The target is a Rieske domain-containing protein from Apibacter, possibly just one domain of it.

Target sequence: MIKKNINLFLFFLIFSLFTHCTNGDKTISCFPNTSINVALDLGLPSNQNLASINGYVYVPAGPLSGTRGLIVINTSQGFVAYDRNAPHICPSESSTLEVVDDFYILCPDDGAQWLFNGQPIGDKAAGRPPKSYPAQLIGNMVYINYN

Starting antibody Fv, numbered sequentially along each chain: VH: QVQLVQSGAEVKKPGASVKVSCKASGYTFSGYALSWVRQAPGQGLEWMGVIASKNYTKYAQKLQGRVTMTTDTSTSTAYMELRSLRSDDTAVYYCARIESSPFDVWGQGTTVTVSS VL: DIQMTQSPSSLSASVGDRVTITCRASEDVSKKQSWYQQKPGKAPKLLIYAASTLGTGVPSRFSGSGSGTDFTLTISSLQPEDFATYYCQQTKNFRTFGQGTKLEIK

Predicted structure:
Amino acid sequence: MIKKNINLFLFFLIFSLFTHCTNGDKTISCFPNTSINVALDLGLPSNQNLASINGYVYVPAGPLSGTRGLIVINTSQGFVAYDRNAPHICPSESSTLEVVDDFYILCPDDGAQWLFNGQPIGDKAAGRPPKSYPAQLIGNMVYINYN
Amino acid sequence: QVQLVQSGAEVKKPGASVKVSCKASGYTFSGYALSWVRQAPGQGLEWMGVIASKNYTKYAQKLQGRVTMTTDTSTSTAYMELRSLRSDDTAVYYCARIESSPFDVWGQGTTVTVSS
Amino acid sequence: DIQMTQSPSSLSASVGDRVTITCRASEDVSKKQSWYQQKPGKAPKLLIYAASTLGTGVPSRFSGSGSGTDFTLTISSLQPEDFATYYCQQTKNFRTFGQGTKLEIK
């Protein structure tokens, strides 16, 4: 009885750790579920930073650009678009992601950080990258679409 | 207590290289980016660059090509190597941890003297 | 690079004085600005970040303000331990420091 209960308890502990550390849950449950439909004209002065590798712009919040807006980055691997809502903290002004040093992404609330490719620096975000959206350059326009 | 402890003073000749170490303790080393800053005698502070992870670095433009920053996670140690030393590279070299955006913890400094 | 210009380069003040040091960026850096204190032979110490947020353990007599290009460090009532050199820093890109402001006892 006692030996059997210890083994079952140990099994639940191991199972709990695995479910804590699994899988493809990329954002927390309070993360906003928004449609994204944004077009950025690289010819406009406001988007001029996107012409350079590691250049970025903020897209303001709106009905089709997320509740906190977007960060759009011209990386050496192509354009990426990230939701400015942090993936690991419920939305607030203090958890809105920002770019630092034109080099990495920061959550001001807790200091969580990411490379521009979405890879976490350290473990403050529990392995969660920023929520990304498809971004495509066609002609002189960057299109960001998500449903 | 978060601490950064740097290697000792160095005297070098022009054309040589120097490699300064910065050993971290009291925190998860891989969870923070780390910068190097130098200060020539009687002068202000000059940012040299940042390392966020292995091979993820950004250097000050005037030092590009002469500086290399690396880390060894197994020893919680950062390194800064400056090559082709000149007399105007004589300075105190600091490592500093980046917490969010500021440098919240600094090493004690390493004096590097470049003289013939 | 973004240039940070501090004013004044030096000043003399007495214990109890209110001291103001300014810093101007050559371009808009938003609130991406910090202040550091450095005493001779010592590493710099963080005072203010994000233009106005106090660093951990920094006395409340220190305050920072500004956004964009113009930033101010204020010490409301100068203490003996505040005689030092003060540096501003922009953290937008390629982090540059001001030339420093030396605060001396009068």
């Amino acid at each position: 009885m006692i030996k059997k209960n210890i083994n079952l308890f140990l099994f639940f502990l191991i199972f709990s750790l695995f479910t804590h550390c699994t899988n493809g849950d990329k954002t927390i449950s309070c993360f906003p579920n928004t449609s994204i439909n944004v077009a950025l004209d690289l010819g406009l002065p406001s988007n001029q930073n996107l012409a350079s590798i590691n250049g970025y712009v903020y897209v303001p919040a709106g009905p089709l650009s997320g509740t906190r807006g977007l960060i759009v980055i011209n990386t050496s691997q192509g354009f990426v678009a990230y939701d400015r809502n942090a993936p690991h903290i419920c939305p607030s002004e203090s958890s809105t992601l920002e770019v630092v040093d034109d080099f990495y992404i920061l959550c001001p609330d807790d200091g969580a950080q990411w490379l521009f490719n979405g890879q976490p620096i350290g473990d403050k975000a529990a392995g969660r990258p920023p929520k990304s959206y498809p971004a495509q350059l066609i002609g002189n326009m960057v299109y960001i679409n998500y449903n | 207590q978060v601490q950064l402890v740097q290697s000792g003073a160095e005297v070098k000749k022009p054309g040589a290289s120097v490699k300064v170490s910065c050993k971290a303790s009291g925190y998860t080393f891989s969870g923070y980016a780390l910068s190097w800053v130098r200060q020539a005698p009687g002068q202000g502070l000059e940012w040299m660059g940042v390392i966020a992870s292995k091979n993820y670095t950004k250097y000050a433009q005037k030092l590009q090509g002469r500086v290399t920053m690396t880390t060894d996670t197994s020893t919680s140690t950062a390194y800064m190597e400056l090559r082709s030393l000149r007399s105007d590279d004589t300075a105190v070299y600091y490592c500093a941890r980046i917490e969010s955006s500021p440098f919240d913890v600094w090493g004690q400094g390493t004096t590097v003297t470049v003289s013939s | 690079d973004i240039q940070m210009t501090q004013s004044p380069s030096s000043l003399s003040a007495s214990v109890g004085d209110r001291v103001t040091i300014t810093c101007r960026a050559s371009e808009d850096v938003s609130k991406k600005q910090s202040w550091y204190q450095q005493k001779p032979g010592k590493a710099p110490k963080l005072l203010i970040y994000a233009a106005s947020t106090l660093g951990t353990g920094v006395p409340s007599r220190f305050s920072g303000s500004g956004s964009g290009t113009d930033f101010t460090l204020t010490i409301s009532s100068l203490q003996p331990e505040d005689f030092a050199t003060y540096y501003c820093q922009q953290t937008k890109n390629f982090r540059t420091f001001g030339q420093g402001t030396k605060l001396e006892i009068k």

Every structure and binding outcome here comes from prediction, and none has been measured.

Problem. The starting design is the first incumbent, the design to beat. Its heavy Ala33, in CDR-H1, only grazes target Gln113. What does heavy Ala33Leu do?

Solution. Predicted binding is much stronger, and the variant becomes the incumbent. Leu33 rests against target Tyr104 and Ile121, probably filling a hydrophobic space that alanine is too short to reach. Light Arg95 also gains a hydrogen bond to target Tyr104.

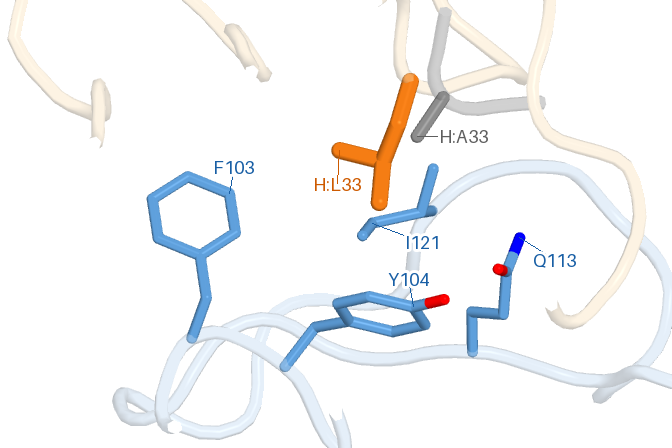
Heavy Ala33Leu beside target Phe103, Tyr104, Gln113 and Ile121, with the old side chain gray, the new one orange and target residues blue. In every panel, a dashed line is a polar contact in that particular model; the description keeps to bonds found in a majority of the models.

Problem. Heavy Ser101 in CDR-H3 brushes target Tyr104, and light Thr91 in CDR-L3 brushes target Val100 and Asp101. How does heavy Ser101Ala with light Thr91Asp fare?

Solution. The pair comes out behind in the prediction and is dropped. Ala101 makes no lasting contact, and Asp91 remains at the edge of the same two residues. A carboxylate near target Asp101 may be unfavorable, though neither change is tested alone.

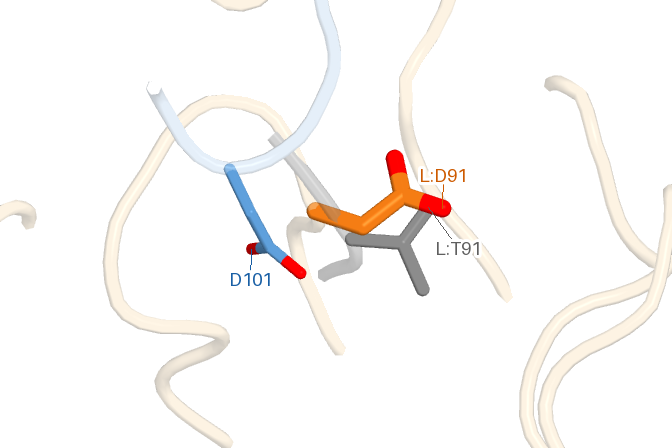
Light Thr91Asp near target Asp101.

Problem. In CDR-H2, heavy Val50 and Ala52 lie against target Phe103, which Thr57 skims. The backbone of heavy Ser100 hydrogen-bonds to target Tyr104. What follows from heavy Val50Phe/Ala52Ile/Thr57Ile/Ser100Leu?

Solution. The variant is far inferior by the score, so the incumbent stays. No reliable binding arrangement emerges. Three larger side chains around Phe103 may overcrowd it, but there are no contacts to confirm this.

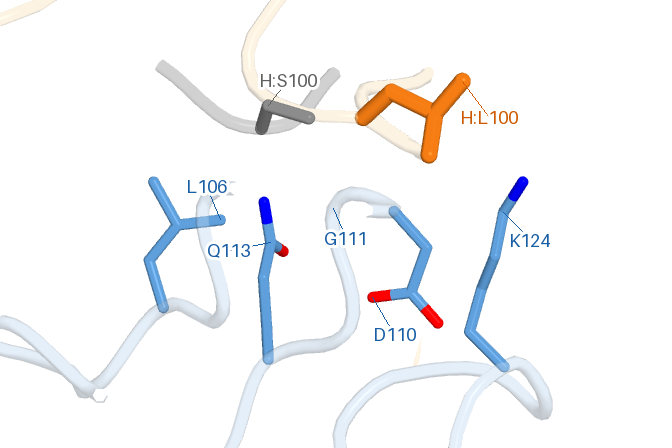
Heavy Ser100Leu with target Leu106, Asp110, Gly111, Gln113 and Lys124.

Problem. Heavy Ser30 in CDR-H1 has only glancing contact with target Ile121 and Gly122. Does heavy Ser30Tyr make a difference?

Solution. Predicted binding is about the same, and the change is not kept. Tyr30 leans on target Gly122 and hydrogen-bonds to Asp123, while light Asn93 loses contact with target Asp101. New contacts at this rim seem to be worth little.

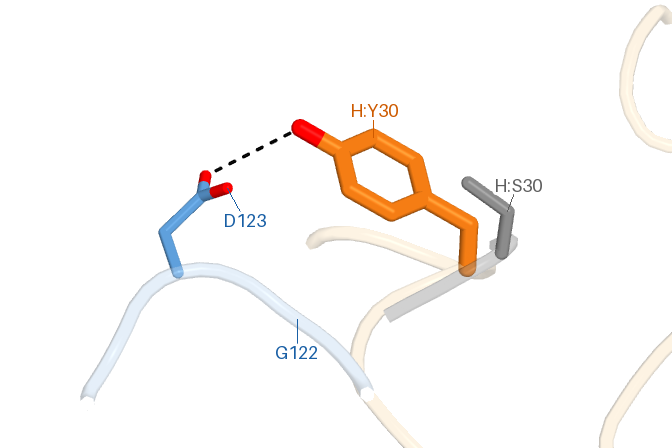
Heavy Ser30Tyr beside target Gly122 and Asp123.

Problem. Heavy Ser100 holds target Tyr104 through its backbone, and light Thr91 sits loosely by target Val100 and Asp101. What about heavy Ser100Tyr with light Thr91Ile?

Solution. This pair is predicted to boost binding and becomes the incumbent. Tyr100 keeps the backbone bond and adds another to target Gln113. It spreads over Leu106, Pro108 and Gly111 and hydrogen-bonds to the Pro108 backbone. Light Ile91 forms a backbone-to-backbone bond with target Asp101, and heavy Lys58 gains a salt bridge to that aspartate. A ring with a polar tip plausibly suits the patch around Pro108, but the two changes share the credit.

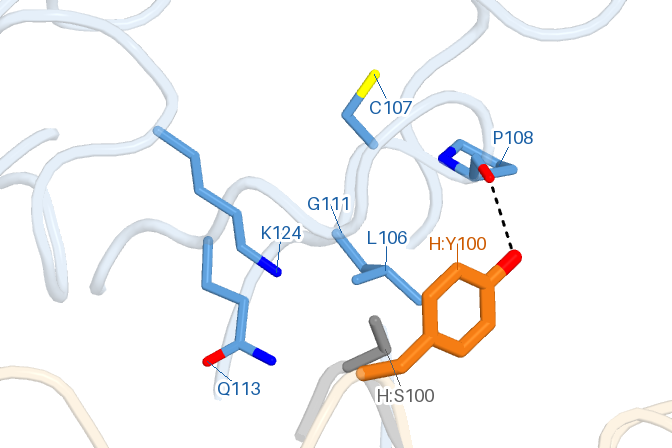
Heavy Ser100Tyr with target Leu106, Cys107, Pro108, Gly111, Gln113 and Lys124.

Problem. Heavy Ser30 now has no persistent contact, Tyr100 covers the target's Pro108 patch, and Ser101 grazes target Tyr104 and Leu106. Light Arg95 in CDR-L3 makes a salt bridge with target Asp101 and a hydrogen bond with Tyr104. How does heavy Ser30Thr/Tyr100Trp/Ser101Met with light Arg95Tyr compare?

Solution. It falls far behind in the prediction and is discarded. The antibody cannot be placed with confidence. Losing both the tyrosine hydroxyl and the arginine's charge could explain this, though four changes obscure the cause.

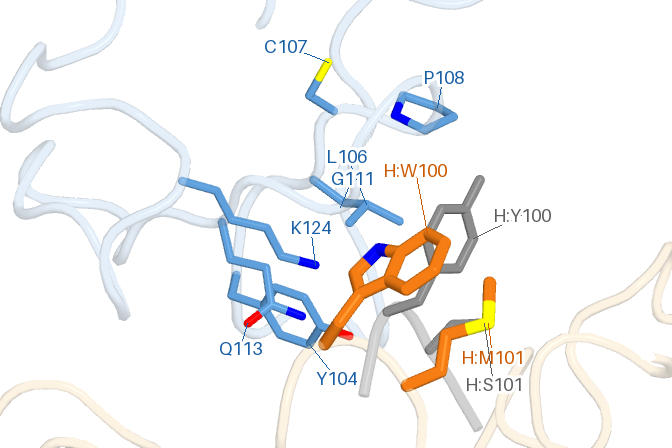
Heavy Tyr100Trp/Ser101Met with target Tyr104, Leu106, Pro108, Gly111 and Gln113.

Problem. Heavy Leu33 nestles among target Phe103, Tyr104 and Ile121, while light Asn93 contacts and hydrogen-bonds to target Asp102. What happens with heavy Leu33Trp and light Asn93Tyr?

Solution. Predicted binding is much weaker, and the incumbent stands. The modelled complex is too uncertain to read. Tryptophan may exceed the space that leucine fills, although the light-chain tyrosine could also be responsible.

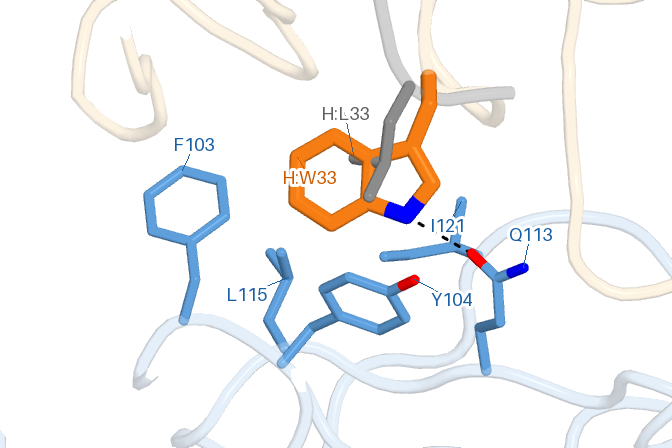
Heavy Leu33Trp among target Phe103, Tyr104, Gln113, Leu115 and Ile121.

Problem. Heavy Leu33 meets target Phe103, Tyr104 and Ile121, and heavy Tyr100 meets Leu106, Pro108 and Gly111. What if the residue types trade places, as heavy Leu33Tyr/Tyr100Leu?

Solution. The swap is far inferior by the score and is set aside. Again there is no trustworthy placement. It may put a bulky polar ring in a hydrophobic space while removing one from a patch that uses its hydroxyl.

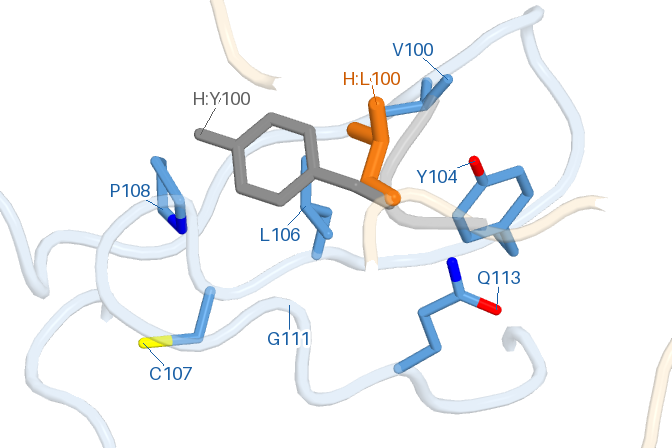
Heavy Tyr100Leu with target Tyr104, Leu106, Pro108, Gly111 and Gln113.

Problem. Heavy Gly31 in CDR-H1 lies just within reach of target Ile121 and Gly122. What is the effect of heavy Gly31Asp?

Solution. The change is predicted to diminish binding and is not adopted. Asp31 contacts Gly122 but brings its negative charge close to target Asp123, so repulsion is a likely cause. Elsewhere, target Asp101 loses its salt bridge to heavy Lys58 and its bonds to the light Ile91 and Phe94 backbones.

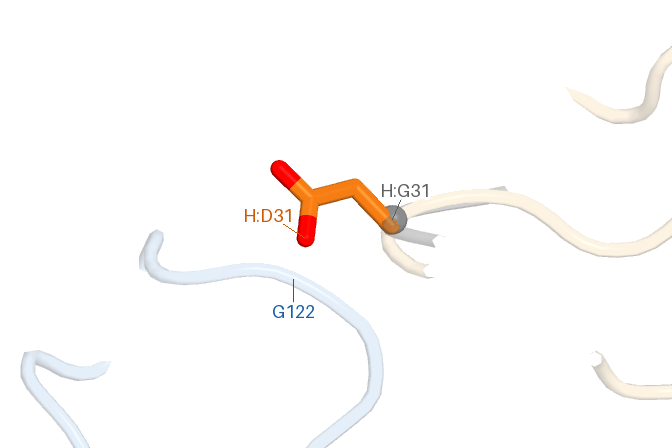
Heavy Gly31Asp beside target Gly122.

Problem. Light Asn93 hydrogen-bonds to target Asp102, and light Arg95 engages target Asp101 and Tyr104. Where does light Asn93His/Arg95Met land?

Solution. It lands far behind in the prediction, leaving the incumbent in place. His93 keeps a hydrogen bond to Asp102. Met95 still touches Asp101 but offers neither the salt bridge nor the bond to Tyr104, and heavy Tyr100 loses its hold on target Tyr104 and Leu106. The missing positive charge is the likelier cause, though it is not isolated.

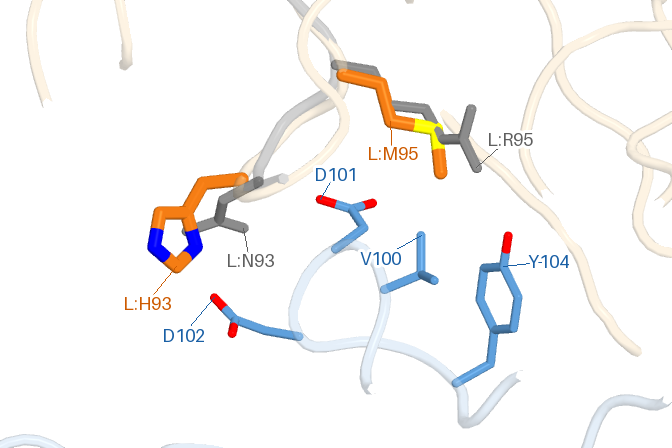
Light Asn93His/Arg95Met with target Val100, Asp101, Asp102 and Tyr104.

Problem. Heavy Val50 rests on target Phe103, and light Asn93 bonds to target Asp102. How does heavy Val50Thr with light Asn93Leu do?

Solution. The pair is roughly level by the score and is not carried forward. Thr50, similar in shape to valine, still meets Phe103. Leu93 lies against target Asp101 and Asp102 without the hydrogen bond, which suggests that this bond is dispensable.

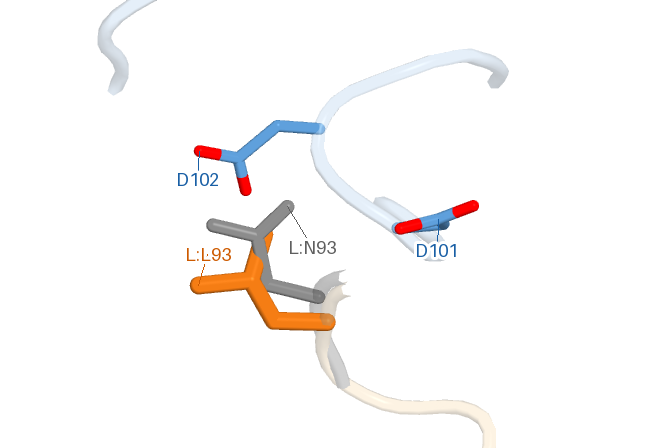
Light Asn93Leu beside target Asp101 and Asp102.

Problem. In CDR-H2, heavy Tyr56 contacts target Leu115 and hydrogen-bonds to Asn117, while Lys58 touches target Phe103 and binds Asp101 by salt bridge and hydrogen bond. Heavy Ser30 is free, and Tyr100 covers the Pro108 patch. What comes of heavy Ser30Asp/Tyr56His/Lys58Asp/Tyr100Leu?

Solution. Predicted binding is much weaker, and the set is rejected. Asp30 makes only faint contacts, His56 keeps just Leu115, and Asp58 keeps just Phe103. Leu100 reaches target Pro108, Asp110 and Gly111 but has none of the tyrosine's hydrogen bonds. Those losses, together with a new acid near target Asp101, may add up.

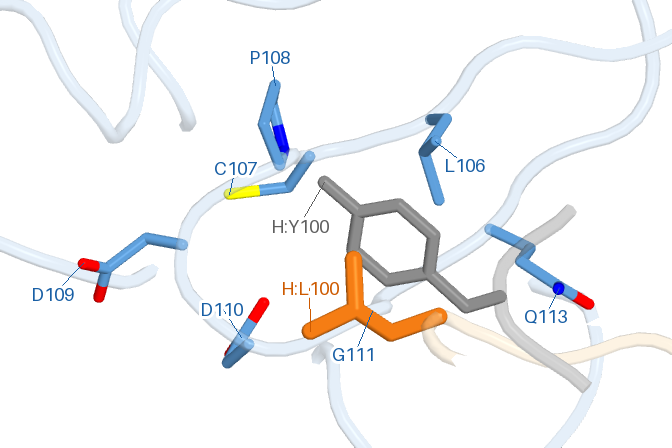
Heavy Tyr100Leu with target Leu106, Pro108, Asp110, Gly111 and Gln113.

Problem. Heavy Tyr56 still lies against target Leu115 and bonds to Asn117. What does heavy Tyr56Glu do on its own?

Solution. It is superior by the score and becomes the incumbent. Glu56 lies against target Phe103 instead. Light Lys32 gains a salt bridge to target Glu98, heavy Trp47 reaches Asp101, and heavy Tyr100 reaches Asp110. Meanwhile heavy Lys58 loses both bonds to Asp101, and Tyr100 loses its backbone bond to Tyr104. The antibody may settle a little differently, but the contacts do not clearly explain the gain.

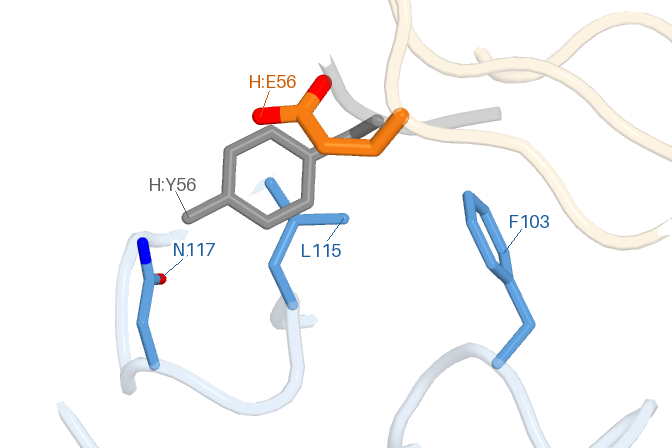
Heavy Tyr56Glu with target Phe103, Leu115 and Asn117.

Problem. Heavy Leu33 sits among target Phe103, Tyr104 and Ile121, heavy Ile98 skims Tyr104 and Gln113, and heavy Tyr100 spans Leu106, Pro108, Asp110 and Gly111. Light Phe94 contacts target Asp101 and Asp102. How does heavy Leu33Phe/Ile98Val/Tyr100Pro with light Phe94Pro fare?

Solution. It comes out behind in the prediction, so the incumbent remains. Phe33 adds target Gln113 and Leu115 to its contacts, so a ring can fit there. Val98 and light Pro94 touch what their predecessors did. Pro100 retains only Gly111 and the backbone bond to Gln113, and this shrunken footprint may account for the decline.

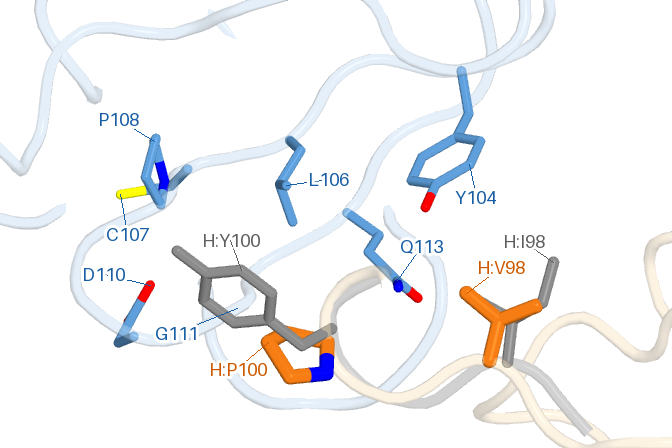
Heavy Ile98Val/Tyr100Pro with target Tyr104, Leu106, Pro108, Asp110, Gly111 and Gln113.

Problem. The methyl group of heavy Ala52 lies against target Phe103. What does heavy Ala52Arg bring?

Solution. This single change is predicted to diminish binding greatly and is dropped. No dependable complex is modelled. A long, charged side chain probably has no room beside Phe103, which would also fit the result for the set containing Ala52Ile.

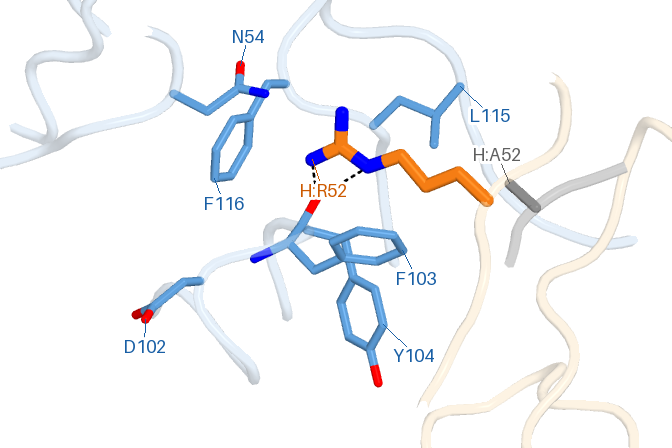
Heavy Ala52Arg with target Asp102, Phe103, Tyr104, Leu115 and Phe116.

Problem. Heavy Lys54 has no regular partner, Thr57 grazes target Phe103, and Lys58 rests on it. Light Phe94 lies against target Asp101 and Asp102. What results from heavy Lys54Ser/Thr57Ser/Lys58Asn with light Phe94Leu?

Solution. Predicted binding is stronger, and this becomes the incumbent. Asn58 keeps Phe103 and restores a hydrogen bond to the target Asp101 backbone. Ser54 brushes target Leu115, while Ser57 and light Leu94 keep the previous contacts. Heavy Val50 now reaches Asp101, though light Arg95 loses its bond to Tyr104. The short amide at 58 may help, but no single change can claim the gain.

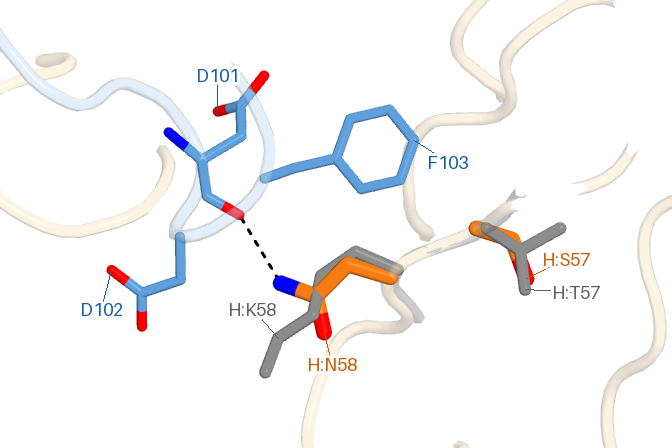
Heavy Thr57Ser/Lys58Asn with target Asp101, Asp102 and Phe103.

Problem. Heavy Tyr32 grazes target Ile121. Heavy Ile51 and Ser57 are at the fringe of target Phe103, and Glu56 lies against it. How does heavy Tyr32Arg/Ile51Thr/Glu56Asp/Ser57Asp compare?

Solution. It is far inferior by the score, and the incumbent holds. The prediction settles on no credible arrangement, so contacts give no explanation. Adjacent aspartates may suit this acidic surface poorly, or replacing Tyr32 and Ile51 may disturb the loops.

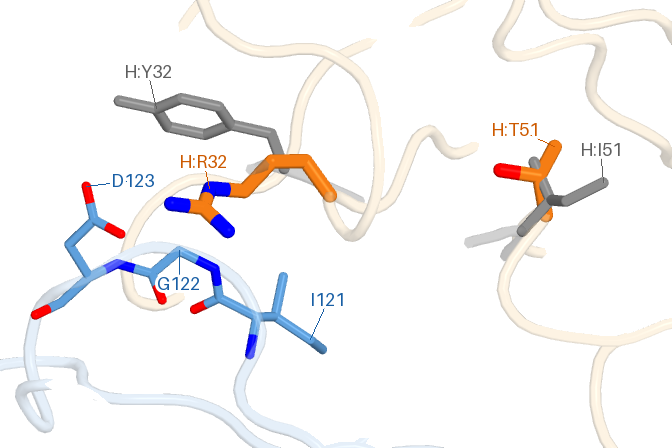
Heavy Tyr32Arg/Ile51Thr, overlaid on the incumbent's pose, with target Ile121, Gly122 and Asp123.

The best design overall is the incumbent from round 16, carrying heavy Ala33Leu/Lys54Ser/Tyr56Glu/Thr57Ser/Lys58Asn/Ser100Tyr and light Thr91Ile/Phe94Leu. Its predicted binding is much stronger than that of the starting design, and its interface is modelled with confidence.

Final sequence: VH: QVQLVQSGAEVKKPGASVKVSCKASGYTFSGYLLSWVRQAPGQGLEWMGVIASSNESNYAQKLQGRVTMTTDTSTSTAYMELRSLRSDDTAVYYCARIEYSPFDVWGQGTTVTVSS VL: DIQMTQSPSSLSASVGDRVTITCRASEDVSKKQSWYQQKPGKAPKLLIYAASTLGTGVPSRFSGSGSGTDFTLTISSLQPEDFATYYCQQIKNLRTFGQGTKLEIK

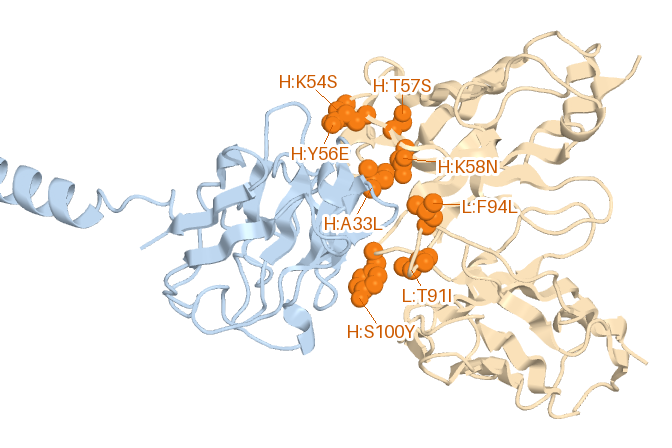
The whole final complex, with the target pale blue, the binder pale orange and side chains that differ from the start as orange spheres.

The predictions favor a binder that surrounds target Phe103 and Tyr104 without crowding them. That means a medium hydrophobic side chain at heavy 33, where leucine also reaches Ile121, and compact residues at heavy 50 and 52. Glutamate is preferred to tyrosine at heavy 56, and asparagine at heavy 58 can bond to the target Asp101 backbone. At heavy 100, tyrosine covers target Leu106, Pro108, Asp110 and Gly111, and every variant that replaces it falls behind, though always alongside other changes.

Around this core, the favored design pairs opposite charges: light Arg95 with target Asp101, light Lys32 with Glu98, and heavy Glu99 with Lys124. Heavy Trp47 and light Leu94 add contact at Asp101, while heavy 30 and light 93 appear more tolerant. The predictions argue against a long, charged residue at heavy 52 and an acid at heavy 31 near target Asp123. Less directly, they disfavor tryptophan or tyrosine at heavy 33, acids at light 91 or heavy 58 near target Asp101, and loss of the positive charge at light 95.